# Designing a minibinder against mitochondrial ATP synthase subunit delta

The binder covers a surface of this target, from an unclassified Pseudogymnoascus, that runs from a sheet of strands across several loops to glutamate-rich helices. The binder has 76 residues and three helices. All structures and binding effects here come from computer prediction, not laboratory testing.

Target: MNSFRLARAALRVRAPAMKAPVQRRGYAEAVSDKIKLSLNLPHQKVYTSHDVVQVNIAAESGEMGLLAHHVPSIEQLKPGLIEVIEESAGSKQFFLSGGFAVMNPNSVLSINAVEGYPLEDFSVEAVRSQLAESQKVASGNGSAHEIAEANIEIEVLESLQAALK

Starting binder: QSREEQIAEKYLAFGRALGEKVAKKPGLELKIKEAREAYLERMRARVRTLVKEAGLDAAERVDRWFDALLEIVRRQ

Folding the sequences together gives this model.
Amino acid sequence: MNSFRLARAALRVRAPAMKAPVQRRGYAEAVSDKIKLSLNLPHQKVYTSHDVVQVNIAAESGEMGLLAHHVPSIEQLKPGLIEVIEESAGSKQFFLSGGFAVMNPNSVLSINAVEGYPLEDFSVEAVRSQLAESQKVASGNGSAHEIAEANIEIEVLESLQAALK
Amino acid sequence: QSREEQIAEKYLAFGRALGEKVAKKPGLELKIKEAREAYLERMRARVRTLVKEAGLDAAERVDRWFDALLEIVRRQ
């Protein structure tokens, strides 16, 4: 059994390039405190496997912050704010009308939205005006269908207004 | 209306008409108008793949959500 090749492969250093040399375990451990985020909107891939620190979402199950190493999960998004926090660039905010957030193994987060836009694309004054219009319709004498639609609009607009602060 | 349809209506209410009314600039409208149904089918496929890769038992729930959404889109 003894292979007299004992040293042939291991020591040589002939493979000097070895680096056998100084080995720092820190280099070999790619434990990331970052999420790999992909954010897809109908007209744009806003992020593709992009390192971020945290993503805050408005899910049907409740508002939550997602961090690296979150267990695999799926959350159904409701109309609301998401906030993407980057280490150097600060945060960016988007209003999504709905979709899914799926956390996969290895801190991969994928958000796919039905519609979405940067929060700064919206006018707080226009939101207030439209909310007032929808409230009038909801409390008016329209058909049950019109009233139901107005109540849905009110819910979405209130979420957008809250996001705009 | 079913619960899934009510939820889908919330997701679509922000769509082109409402978004344009509250935008700072004209042209915020939904930019996938001619392919909305096709986009939603691709999104369904992507989400189903993600769910499977995550080991989650959620494919039927995902399908119910997209079925409800597509039904409403097709009425428009």

Substitutions are always in the binder. Each design is built on and compared with the reference, the best design so far, which is initially the starting binder.

## Helix 1 and its neighbors

Q: Could A13R/G19A boost the binder's affinity for the target?

A: Yes, it is predicted to, and this design becomes the reference. In helix 1, A13 only grazes target I152, whereas R13 lies against it and forms a salt bridge with target E153. A19 reaches target Y117 and F122, where glycine has no lasting contact. A positive charge beside acids and a methyl beside aromatic rings are both plausible gains.

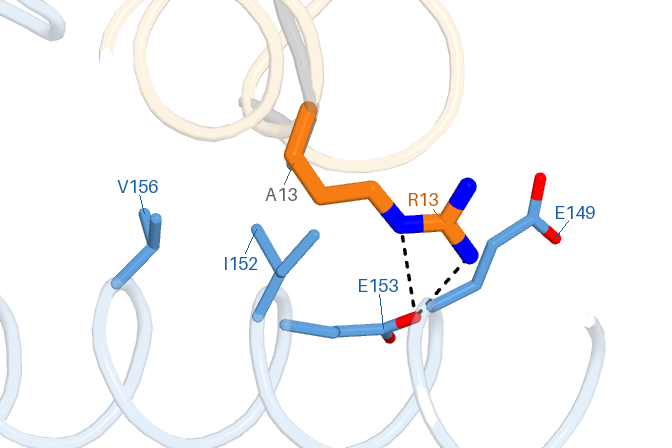
A13R near target E149, I152 and E153, with the old side chain gray, the new one orange and target residues blue. Each close-up shows one of several predicted models, with close polar atoms joined by dashes; the text follows the consensus of the predictions, so the two can differ.

Q: Would the F14P/L28E/R36F/W65M variant hurt the binder's grip?

A: Yes, predicted binding weakens greatly. F14 contacts a largely hydrophobic pocket including target F95, F122, V156 and L160, while P14 meets only target E149. In the loop, E28 loses leucine's contacts with target Y117, D121 and F122. F36 trades a salt bridge with target E115 for contact with target V114, and M65 loses a hydrogen bond to target Q76. Proline may distort helix 1, but any of the four could contribute.

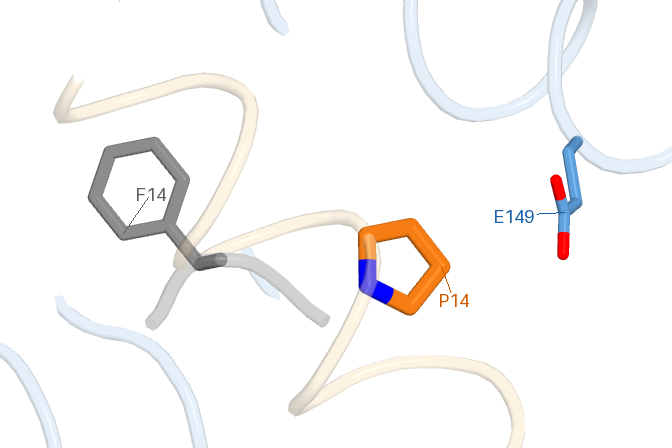
F14P beside target E149, with the old binder laid onto the new pose.

Q: Is the R13E/Y39M variant worse at binding than the reference?

A: Yes, it is predicted to be far worse. E13 loses arginine's contacts, and binder K10 loses its salt bridge with target E155. In helix 2, M39 still touches target P42 but lacks tyrosine's hydrogen bond to the target A113 backbone. Repulsion between E13 and the acidic target helix is a likely factor.

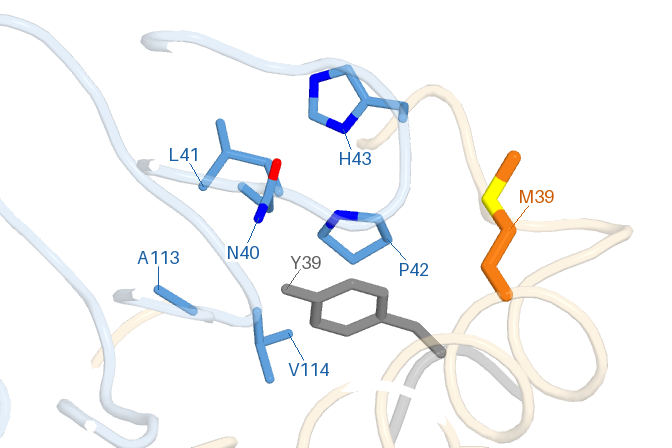
Y39M near target P42, H43 and A113.

## The loop, helix 3 and the pocket under helix 1

Q: Does E29D/W65M strengthen binding?

A: Yes, predicted binding strengthens, making this the reference. In the loop, D29 brushes target Y117, where E29 has no stable partner. In helix 3, M65 gives up tryptophan's contacts with target Q76 but stays on target F100. Flexible methionine can suit an aromatic surface, though these contacts do not explain the gain.

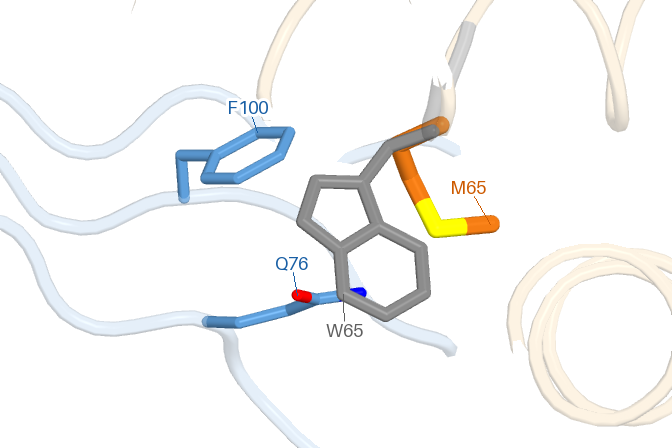
W65M beside target Q76 and F100.

Q: Could F14G/G15A/A17V/K31Q boost affinity?

A: Yes, a boost is predicted, and the reference now carries all four. G14 largely vacates the pocket, but binder L18 picks up target F95 and F122. A15 rests on target E115, which glycine only grazes. V17 adds contacts with target Q130, E153 and L157, while Q31 leaves target H43 and skims target E115. Hydrophobic contact spread along helix 1 may make up for the missing ring.

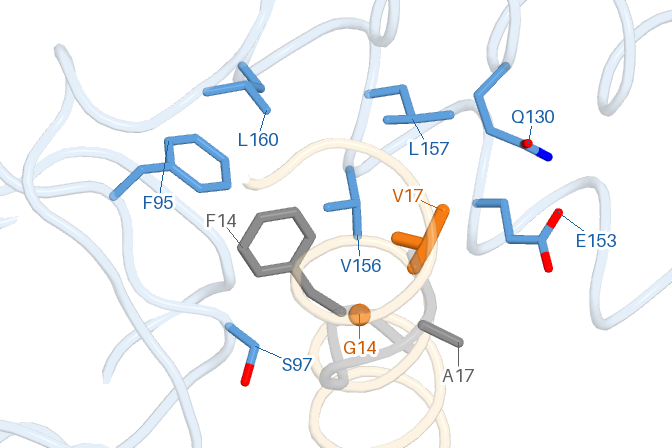
F14G and A17V near target F95, Q130, V156 and L157.

Q: Would the V17T/K25V variant hurt the grip?

A: No, predicted binding holds steady, and the reference stays. Threonine, shaped like valine, keeps target L157 and hydrogen-bonds to target E153, perhaps offsetting the lost contact with target Q130. Loop position 25 only brushes target Y117 with either side chain.

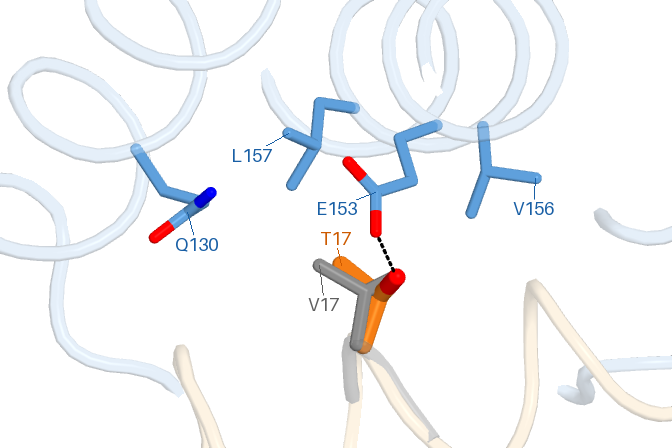
V17T among target Q130, E153 and L157.

## Along helix 1 and into the loop

Q: Is the R3H/I7H/Y11H/K24N variant worse than the reference?

A: Yes, it is predicted to bind much worse. H3 loses arginine's salt bridge with target E60, although H7 adds a hydrogen bond to that residue. H11 keeps tyrosine's bonds to target L77 and S97 but loses the one to the target G99 backbone. N24 drops all of lysine's contacts with target E120 through S123. The shorter side chains at 3, 11 and 24 may fall short of their partners.

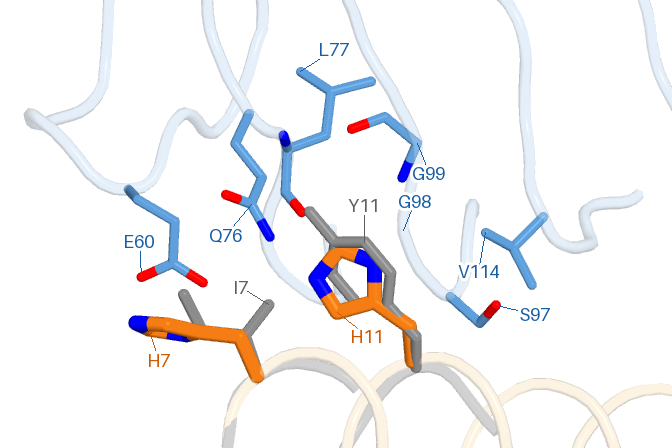
Y11H and I7H near target E60, Q76, L77 and G99.

Q: Does A15Y/V17T strengthen binding?

A: No, predicted binding gets far weaker. Y15 touches target E115 as alanine does, and T17 keeps only target L157. Binder Y11 loses its bond to target S97, and binder R13 its bridge to target E153. Since V17T is tolerated alongside K25V, the likelier cause is the bulky tyrosine pushing helix 1 out of place.

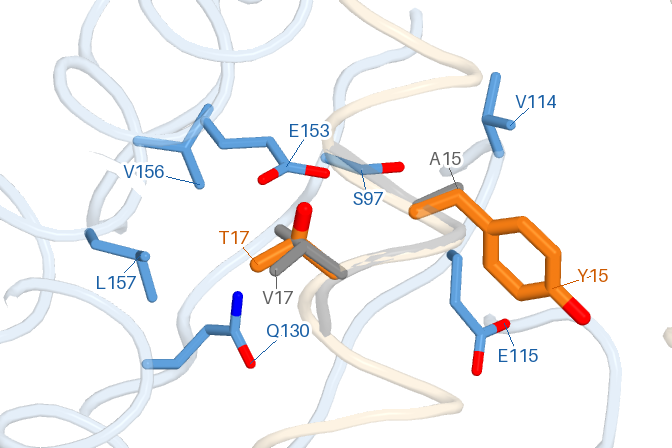
A15Y and V17T near target E115, E153 and L157.

Q: Could L12M/D29E boost affinity?

A: No, binding is expected to stay level. Position 12 only skims target V114 with either residue. The longer E29 loses aspartate's hydrogen bond to target H43, apparently at little cost.

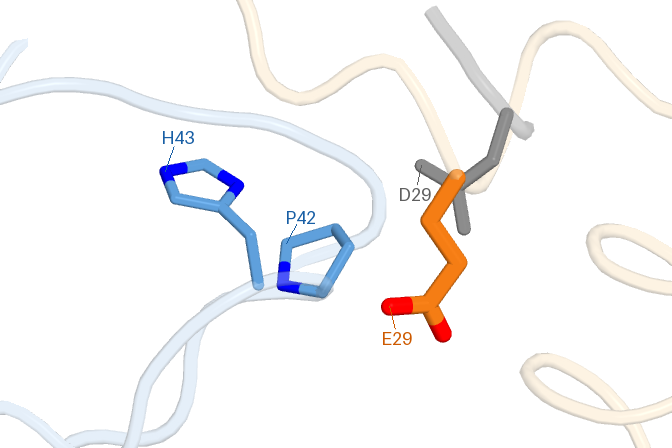
D29E beside target P42 and H43.

## Hydrophobic contacts across the three helices

Q: Would the V22A/F66V variant hurt the grip?

A: Yes, predicted binding weakens. At the end of helix 1, A22 keeps target F122 but loses target A126, V127 and a backbone bond to target S123. In helix 3, V66 no longer reaches target F100. Both substitutions shrink a hydrophobic contact, so either may be responsible.

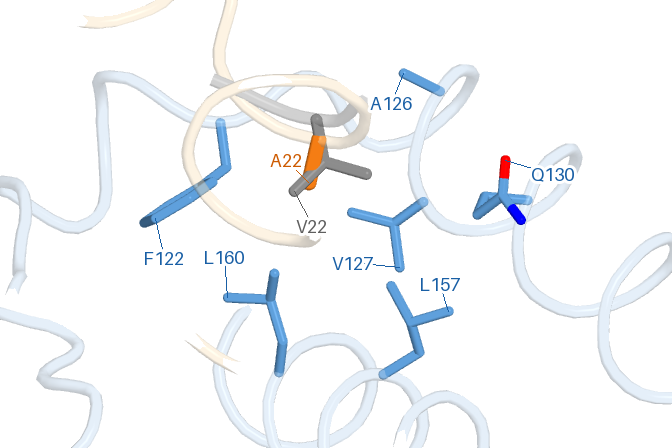
V22A near target F122, A126 and V127.

Q: Is the A19G/V47K variant worse than the reference?

A: Yes, it is far worse in the prediction. Position 19 makes only slight contact either way, though glycine may loosen the helix. In helix 2, V47 sits on target F100, while K47 finds no lasting partner. A charged side chain probably suits this nonpolar spot poorly.

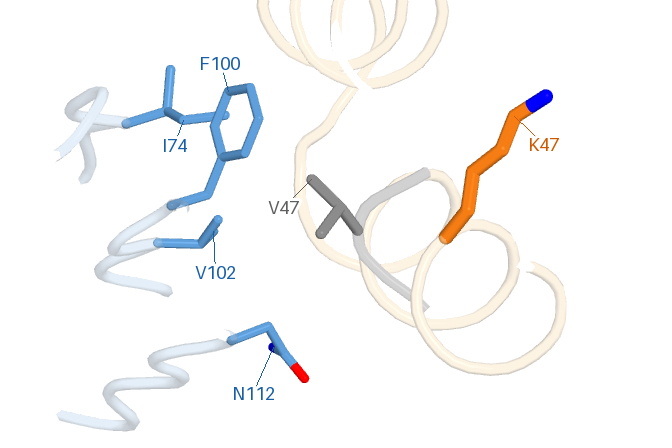
V47K near target I74, F100 and V102.

Q: Does R13E/V22I/A23V/M43Q strengthen binding?

A: No, predicted binding gets weaker. In this reference R13 bridges to target E149 and E153, and E13 puts a like charge beside both. I22 adds target Q130 and L157 but loses the backbone bond to target S123. V23 keeps alanine's partners, target Y117 and F122. Q43 keeps target N112 but loses target A113 and V114. Both designs containing R13E decline, which suggests repulsion, although neither isolates it.

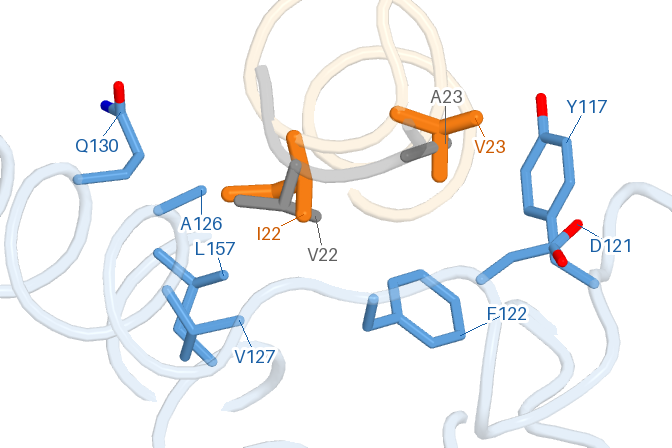
V22I and A23V near target Y117, F122, V127 and L157.

Q: Could V17E/L56F boost affinity?

A: No, predicted binding falls sharply, and no reliable bound arrangement emerges, so the new contacts are unknown. In the reference, V17 touches target E153 and L157, and L56, in the second loop, lies on target P72, S73 and I74. Glutamate might repel target E153, or phenylalanine might crowd leucine's site.

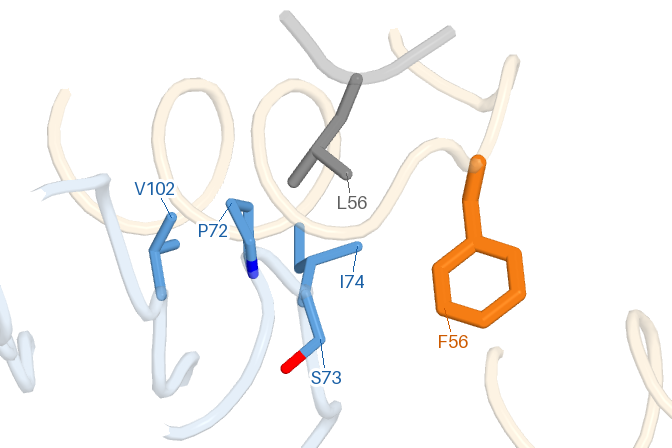
L56F near target P72, S73 and I74, with the variant laid onto the earlier design's pose.

## The helix 1 face and the rim

Q: Would the G14K/K25P variant hurt the grip?

A: Yes, predicted binding weakens greatly. Unlike glycine, K14 reaches target P79 and bridges to target E155, but binder Y11 loses its bond to target S97 and binder R13 its contact with target E153. P25 loses a faint contact with target Y117. Lysine may sit poorly in a pocket that accepts phenylalanine, or proline may reshape the loop.

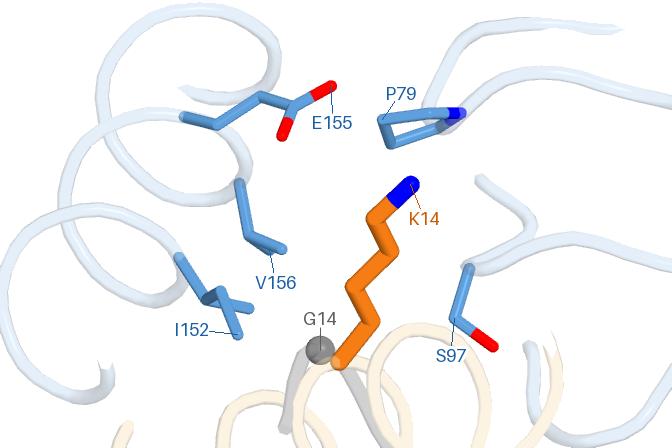
G14K near target P79, E155 and V156.

Q: Is the K21T/Y39E variant worse than the reference?

A: No, it is predicted to be equivalent. T21 keeps target Q130 and takes over binder V22's contacts with target S123 and A126. E39 holds target P42 but loses target V114 and the bond to target A113. Either tyrosine is dispensable here or the changes offset each other.

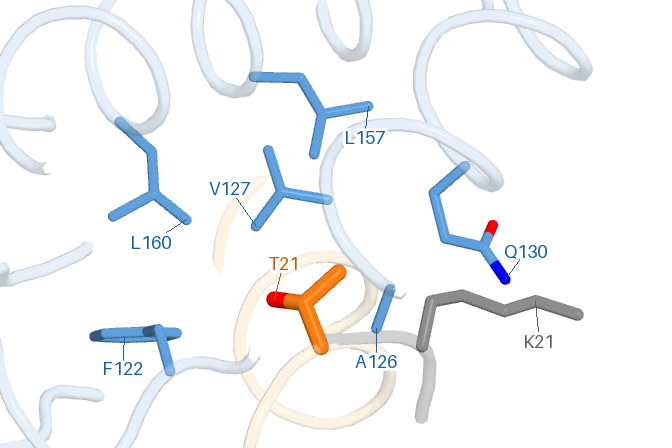
K21T near target A126, V127 and Q130.

Q: Does E9A/A23V strengthen binding?

A: No, predicted binding stays about the same. Position 9 only grazes target I152 either way. V23 adds target D121 to alanine's contacts, so this loop position seems to have room for a slightly larger side chain.

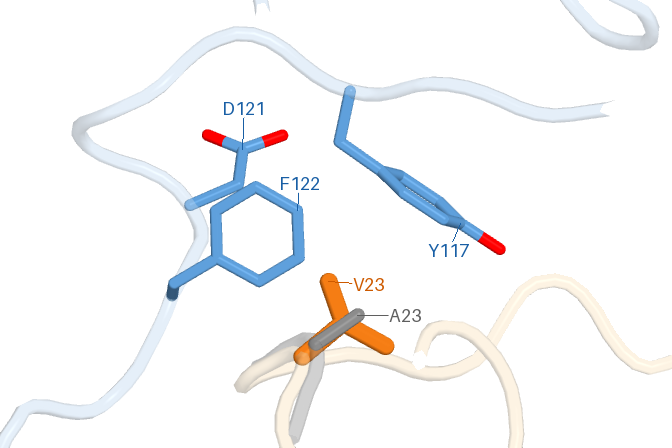
A23V beside target Y117, D121 and F122.

Q: Could A15S/R61Y boost affinity?

A: No, binding is expected to stay level. S15, nearly as small as alanine, keeps the contact with target E115. In helix 3, R61 makes only faint contacts, while Y61 hydrogen-bonds to target Q76 and touches target F100. The contacts do not explain why this brings no gain.

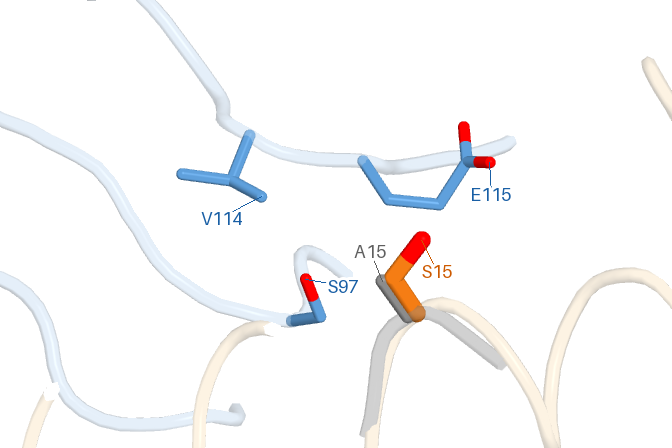
A15S near target S97, V114 and E115.

## The whole interface

The best design carries A13R/F14G/G15A/A17V/G19A/E29D/K31Q/W65M. It is predicted to bind far better than the starting binder, with a confidently modelled interface.

Final binder: QSREEQIAEKYLRGARVLAEKVAKKPGLDLQIKEAREAYLERMRARVRTLVKEAGLDAAERVDRMFDALLEIVRRQ

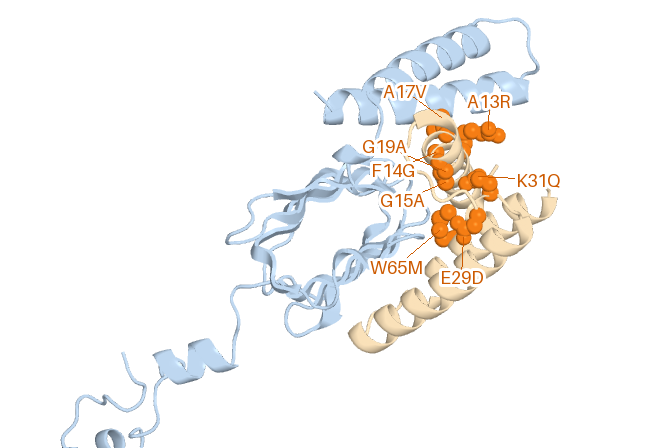
The final complex, with the target pale blue, the binder pale orange and side chains that differ from the start as orange spheres.

Every design changes several positions, so what this target wants at any one is an inference. The predictions favor positive charge at binder positions 10 and 13, facing target E149, E153 and E155. They favor keeping binder Y11 and K24, which hydrogen-bond to the target backbone.

They also favor hydrophobic cover: binder L18 and V22 around target F122, binder V47, M65 and F66 on target F100, and binder L56 on target I74. Small residues suit binder position 15, and valine or threonine suits 17. Position 14 can be glycine when its neighbors supply the contacts, while 9, 12, 29 and 61 tolerate the alternatives tried.

The predictions argue against acids at binder positions 13 and 17, proline or lysine at 14, a large ring at 15, lysine at 47, and shrinking 22 and 66 together.